The target was an abasic site processing protein from Cytophagales, possibly a single domain of it, and the binder was an 84-residue minibinder. All structures and effects on binding came from computation, and none was measured.

Target sequence: MCGRYTLVKSAKEVSERFGVEVGKAYQPRYNAAPTQLMPVITADAPQGLSWFHWGLVPAWSKDKAVSHKLINARAETLEEKASFRNALQRRRCLIPADGFYEWKPLGKKSKVPYRITLLNEELFAFAGLWEEYEDDEGQMVHTFTIITTEANKSLESLHSRMPVILRRDSEREWLKPDASAEELRKLLQPYPASKTRFYTVSSQVNSPATDAPSLIQPAPAADQFGNYTLFG

Starting design: QQQQQQIQQLLREFQQQLRELQREFGINFELEQQGNQLTLEIFDEDEEMIFFISIGDPDEFEEQMRAAVRIIREYFEEERRQQQ

Folding the sequences together gives this model.
């Protein structure tokens, strides 16, 4: 499922696409992974990027014996889940991206990585939720989760789920402070299959420590063991 | 040396508990050890990653493992109730 994504467009392209200021800290990310600090756009600071950790920590869970991070949140149950219902009402965000990775199973132990994009590899935003809490040292920690939905007809061959990619005219509505649950629900639909595409990439993407432009280049289909496949 | 043997026994018991959750809720998990840190990824029945859990203090592994199991169980019990 969506456990890796890309944000590789230039600072200027991000600034123009979302109408936000992009500071000097921005760098392209070719392999964004859980726990990492990534830019988001919130209603609280709509003029720029805010930097939150991927892996939502519910405010009530900070006093548990173990740290747990919620990487994805299913659109179908957000209103009822204790972990998400307050954030759905009050703490929504846009998560800028231009692609994401999925691993297609190929037999019992083999997986082949694919990159998924919109038709022209253009920028888009995932629908997200965020939380904040104060750590033991008094520092505010901000975290986010990516909302998911059923895969569209094109992507279901790779995986049964996909992240919610907001249509451009829905991004403002997603951040609108007084949106009703019904209005928000309507925005969380699968992106049209005809407007998404995918291709195989190098298994070097499997390591979350790798962050290089080569990761987004098309590559022959090979599993995590280096075996090439005819099904590419 | 004795601590490492105790940790391996705790890991086996933890994996047994995770397999029970897997049978009960249809979830999957991947548990990885990197030095003194354990990472646990929990996937739902649609193979969507839900949890990333870090367990990093060997002196508290047992307590942290029990907490992880409880957190996962509560989450998926809540989901099952909402679907009914």

The binder's third strand paired with the target's backbone at K69 and I71. The loop before it placed binder D44, D46 and E48 in salt bridges with target R74. The binder's second helix ran from target A65 and V66 to a patch around L70, E80 and K81.

## Trial 1: M49Y

The swap M49Y was predicted to diminish binding. In the binder's loop, tyrosine kept methionine's packing on target P34 and I71 and added target M1. However, binder D46 lost its contacts with target H159 and R161, which may have outweighed that gain.

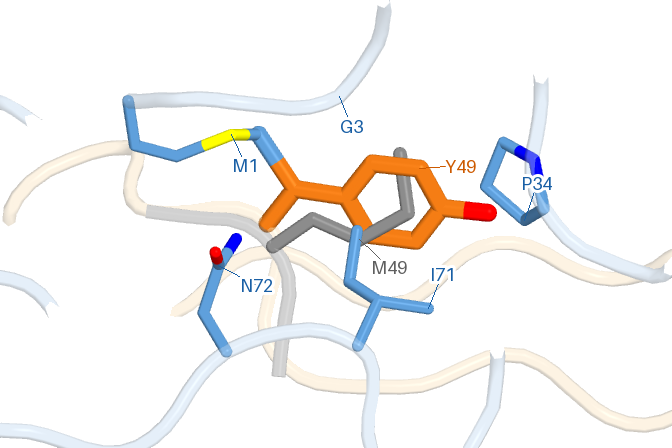
M49Y near target M1, P34, I71 and N72, with the old side chain in gray, the new one in orange and target residues in blue. The close-ups each come from a single predicted structure, whose polar contacts are dashed; some don't hold up in repeat predictions, and the text doesn't count them.

## Trial 2: E63A and Y75L

With E63A and Y75L, both in the second helix, predicted binding was sharply reduced. No reliable bound arrangement emerged. Binder E63 had rested on target A65, and Y75 on target L70 and K81. Smaller side chains may have left gaps, but the two effects could not be separated.

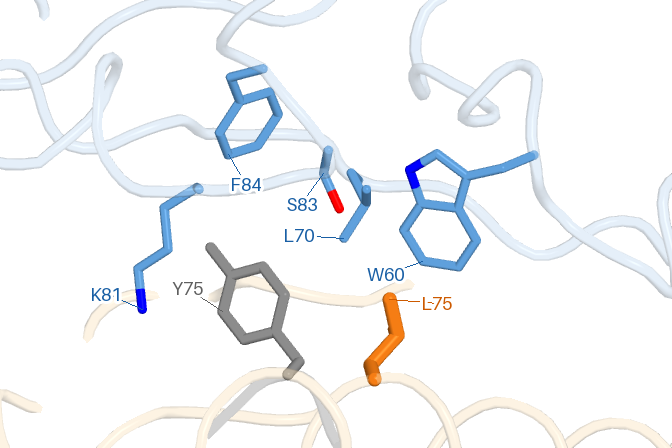
Y75L beside target W60, L70, K81 and F84.

## Trial 3: M49Y and E60R

Combining M49Y with E60R was predicted to boost binding, and this became the working design. Y49 made the same contacts as methionine, while binder Q64 gained a hydrogen bond to target A65 and binder E78 a salt bridge with target K81. Since M49Y alone had been unfavorable, E60R appeared to make the difference. Neither residue at loop position 60 touched the target consistently, so direct contacts did not explain why.

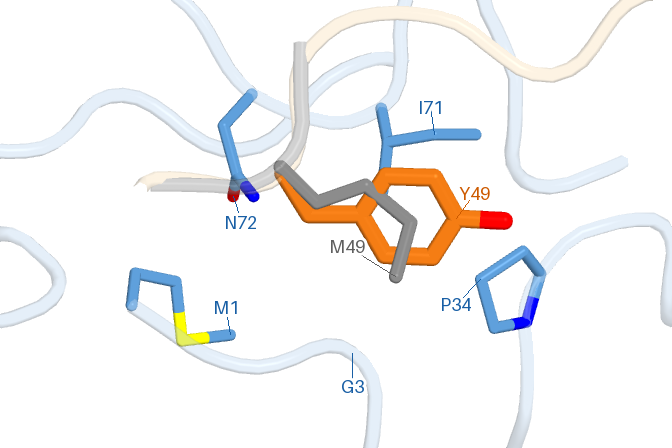
M49Y with target P34, I71 and N72.

## Trial 4: Y49R and Y75F

The pair Y49R and Y75F was computed to be strongly unfavorable. Arginine lost the packing on target P34 and brought a positive charge near target R4, whereas F75 kept tyrosine's contacts with target L70, K81 and F84. Repulsion at position 49 was therefore a plausible cause, though neither swap was tried alone.

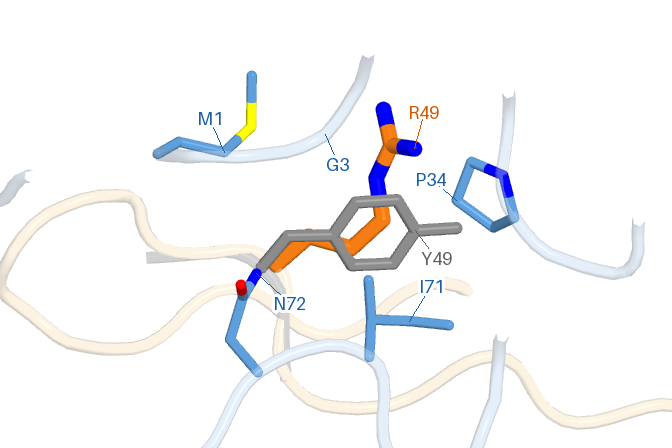
Y49R among target M1, P34, I71 and N72.

## Trial 5: Y49F and F52R

After Y49F and F52R, predicted binding was about the same, and neither was kept. F49 preserved the contacts of Y49, suggesting that the hydroxyl was dispensable. In the strand, R52 stopped packing on target K69 and I71 but still reached target T35 and held the backbone pairing with K69.

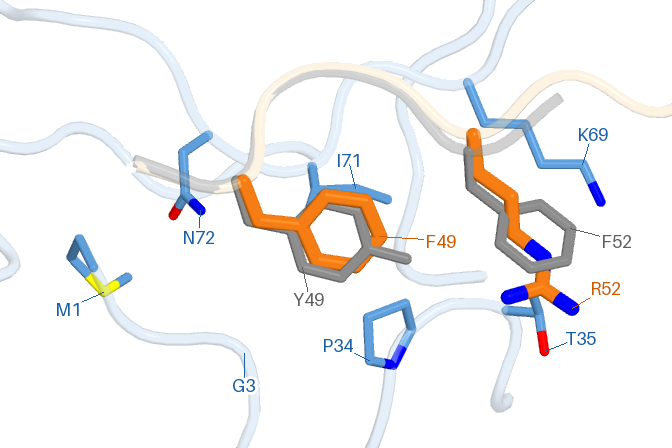
Y49F and F52R beside target P34, T35, K69 and I71.

## Trial 6: E47T and Y49A

The design carrying E47T and Y49A was predicted to bind much worse. The binder shifted: T47 lay against target I71 instead of bonding to H159, and A49 only grazed target K69 and L70. Removing the bulk that had covered target P34 and I71 may have let the loop slip, although E47T could also have contributed.

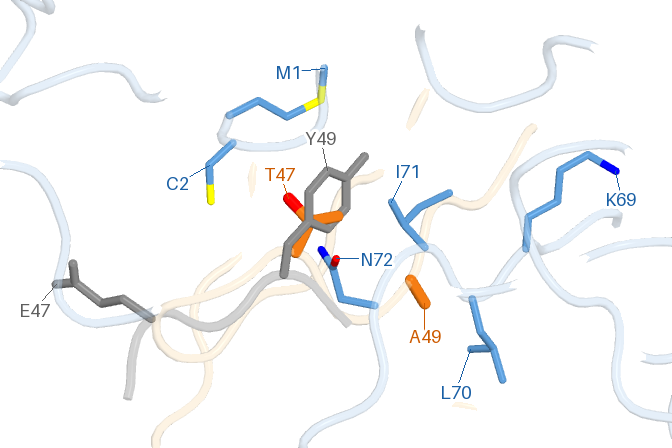
Y49A and E47T in superimposed designs, near target K69, L70, I71 and N72.

## Trial 7: E48M

E48M was computed to be favorable and entered the working design. In the loop, glutamate had formed salt bridges with target R74 and R161 and a hydrogen bond with T148. Methionine gave these up and packed against all three and N72, while binder Y49 gained backbone pairing with target M1. A flexible nonpolar side chain may have suited this site because it could lie along the arginines without the cost of stripping water from a charge.

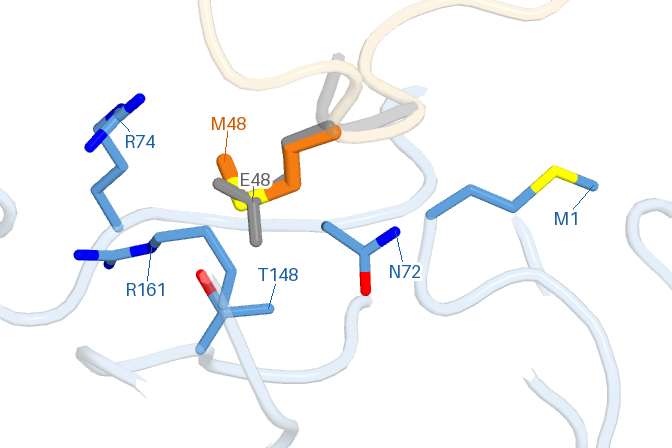
E48M among target N72, R74, T148 and R161.

## Trial 8: F52L and Y75W

Together, F52L and Y75W were predicted to diminish binding greatly. The complex could not be modelled with confidence. Leucine may have fitted poorly where F52 covered target T35, K69 and I71, or tryptophan may have crowded target L70, K81 and F84.

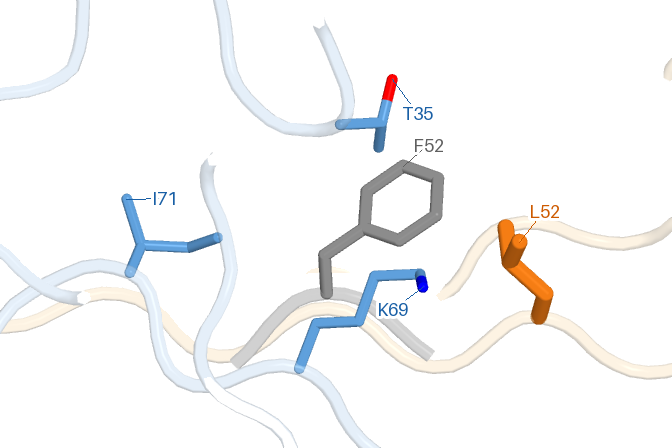
F52L in superimposed designs, beside target T35, K69 and I71.

## Trial 9: Q64A

Q64A left predicted binding essentially unchanged and was not adopted. This helix residue lost a hydrogen bond to the backbone of target A65 and its packing on V66, settling against A65 instead. New contacts may have compensated, including backbone pairing of binder S54 with target S67 and a salt bridge from binder R70 to target D63.

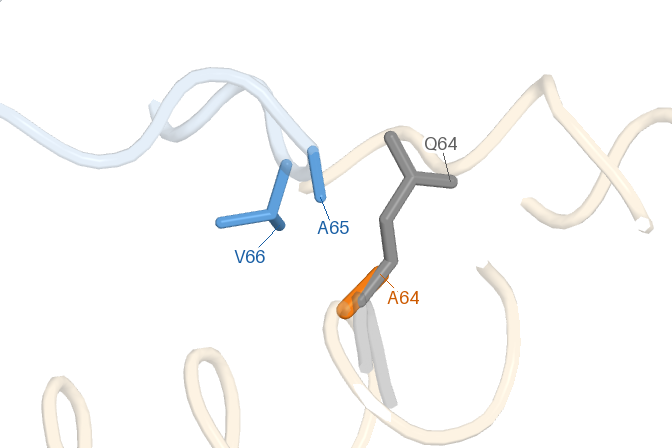
Q64A next to target A65 and V66.

## Trial 10: F51Y

With F51Y, the design was predicted to bind far worse, and no dependable placement was found. F51 had packed from the strand onto target H68 and L70. As the only addition was a hydroxyl, the site probably lacked either room or a hydrogen-bonding partner for it.

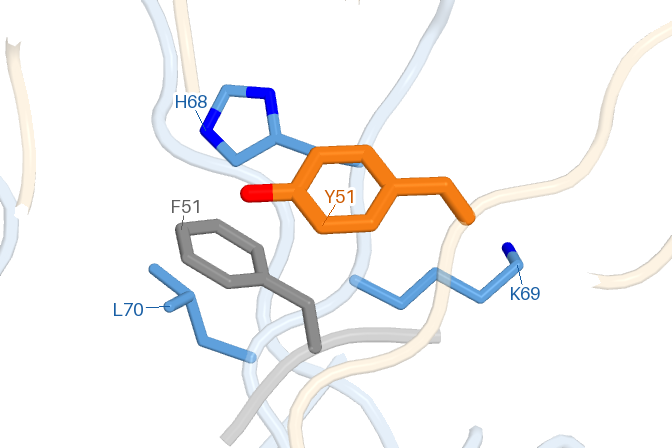
F51Y in superimposed designs, beside target H68, K69 and L70.

## Trial 11: Q64A and Q82I

Predicted binding was improved by Q64A with Q82I, and both joined the working design. Near the end of the second helix, Q82 had touched only target E80, hydrogen bonding to its backbone. Isoleucine traded that bond for broader packing on target T77, E80 and K81, presumably against their nonpolar portions. A64 again rested on target A65. Because Q64A alone had been neutral, the gain pointed to Q82I.

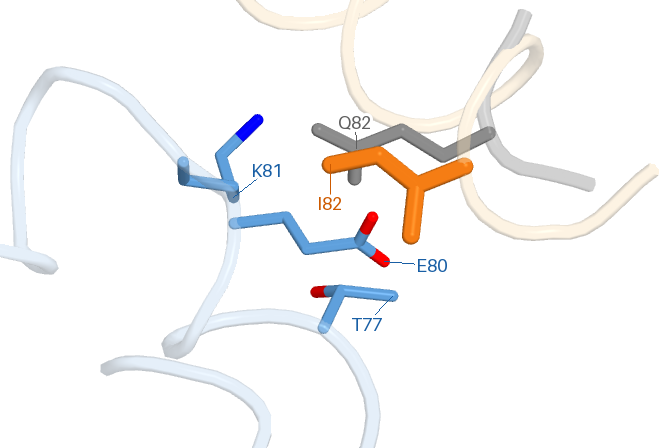
Q82I against target T77, E80 and K81.

## Trial 12: D44V and D46Q

The loop swaps D44V and D46Q were computed to be highly unfavorable. Both aspartates had formed salt bridges with target R74. In the shifted complex, V44 scarcely reached R74, and Q46 hydrogen bonded to target H159 and S160. Binder E47 took up a salt bridge with R74, which apparently could not replace the acidic pair.

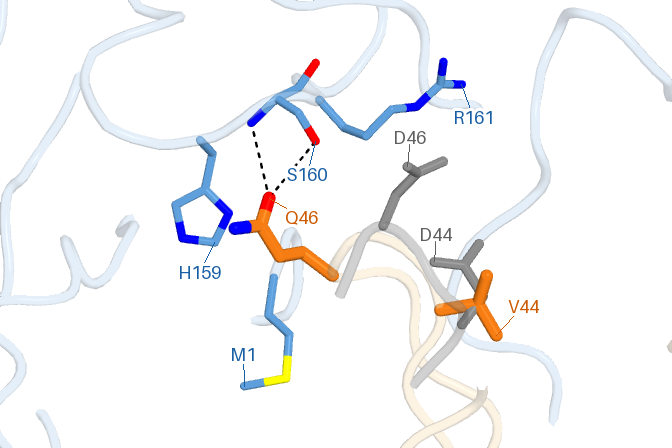
D46Q and D44V in superimposed designs, near target M1, H159, S160 and R161.

## Trial 13: F52V

F52V greatly reduced predicted binding. Valine lost all packing on target T35, K69 and I71, and its backbone paired with target S67 instead of K69 as the binder slid. Since arginine had been tolerated here alongside Y49F, the strand seemed to need a side chain long enough to reach T35, aromatic or not.

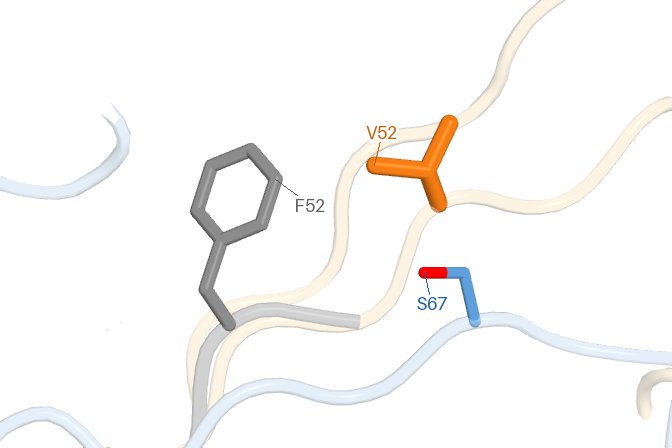
F52V in superimposed designs, with target S67.

## Trial 14: E63I

E63I was computed to be roughly neutral and was not kept. Glutamate had packed on target A65, which isoleucine only brushed, so this helix contact seemed to matter little. That made Y75L the likelier, though unconfirmed, cause of the loss in trial 2.

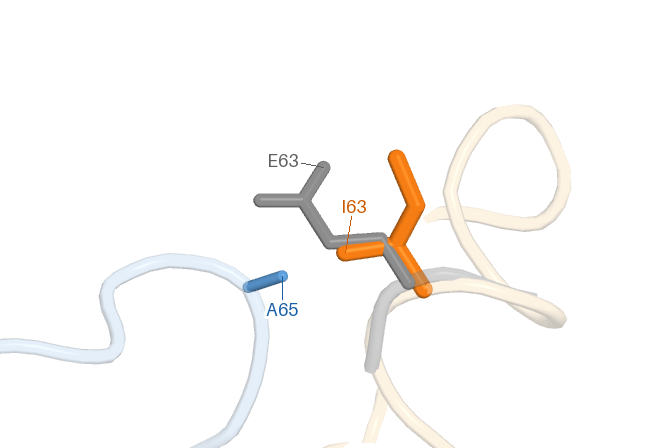
E63I beside target A65.

## Trial 15: A64Q and E74D

The helix swaps A64Q and E74D made little difference to predicted binding, and the working design stood. Q64 regained its hydrogen bond to target A65, while binder I55 and R60 lost packing on target V66 and A65, respectively. Binder position 74 had no consistent contact with either side chain.

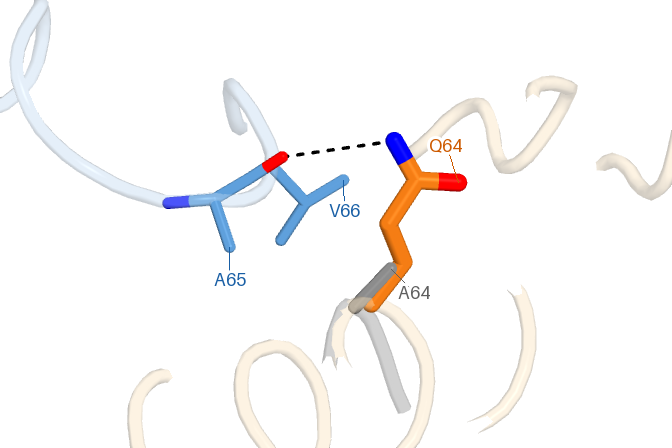
A64Q next to target A65 and V66.

## Final design and target preferences

The best design came from trial 11 and carried E48M, M49Y, E60R, Q64A and Q82I. It was predicted to bind far better than the start, with a confidently modelled interface.

Final sequence: QQQQQQIQQLLREFQQQLRELQREFGINFELEQQGNQLTLEIFDEDEMYIFFISIGDPDRFEEAMRAAVRIIREYFEEERRIQQ

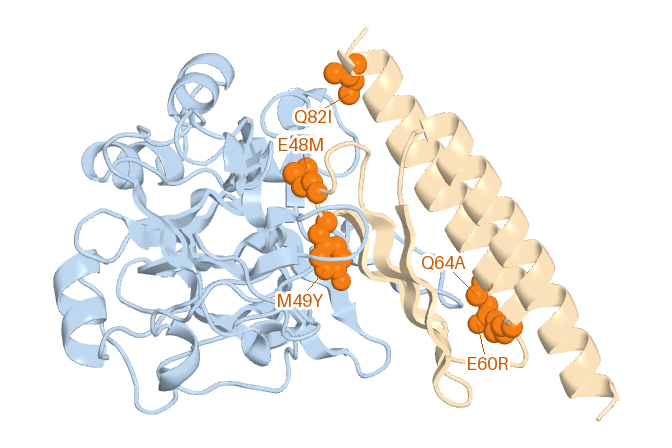
The final complex, with the target in pale blue, the binder in pale orange and side chains differing from the start as orange spheres.

The predictions favored a binder strand paired with target S67, K69 and I71, carrying phenylalanine at 51 against target H68 and L70 and a long side chain at 52 reaching target T35. In the binder's loop, they favored acidic residues at 44 and 46 facing target R74, methionine at 48 between the target's arginines, and a bulky uncharged residue at 49 over target P34 and I71. Along the helix, they favored isoleucine at 82 and retention of Y75, although position 75 was never changed alone. Arginine at 60 helped for unclear reasons, and positions 63 and 64 tolerated the single swaps tried.

The clearest changes to avoid were a hydroxyl at binder position 51, a short side chain at 52 and removal of both loop aspartates. Paired swaps also cautioned against arginine or alanine at 49 and against changing the size of the side chain at 75.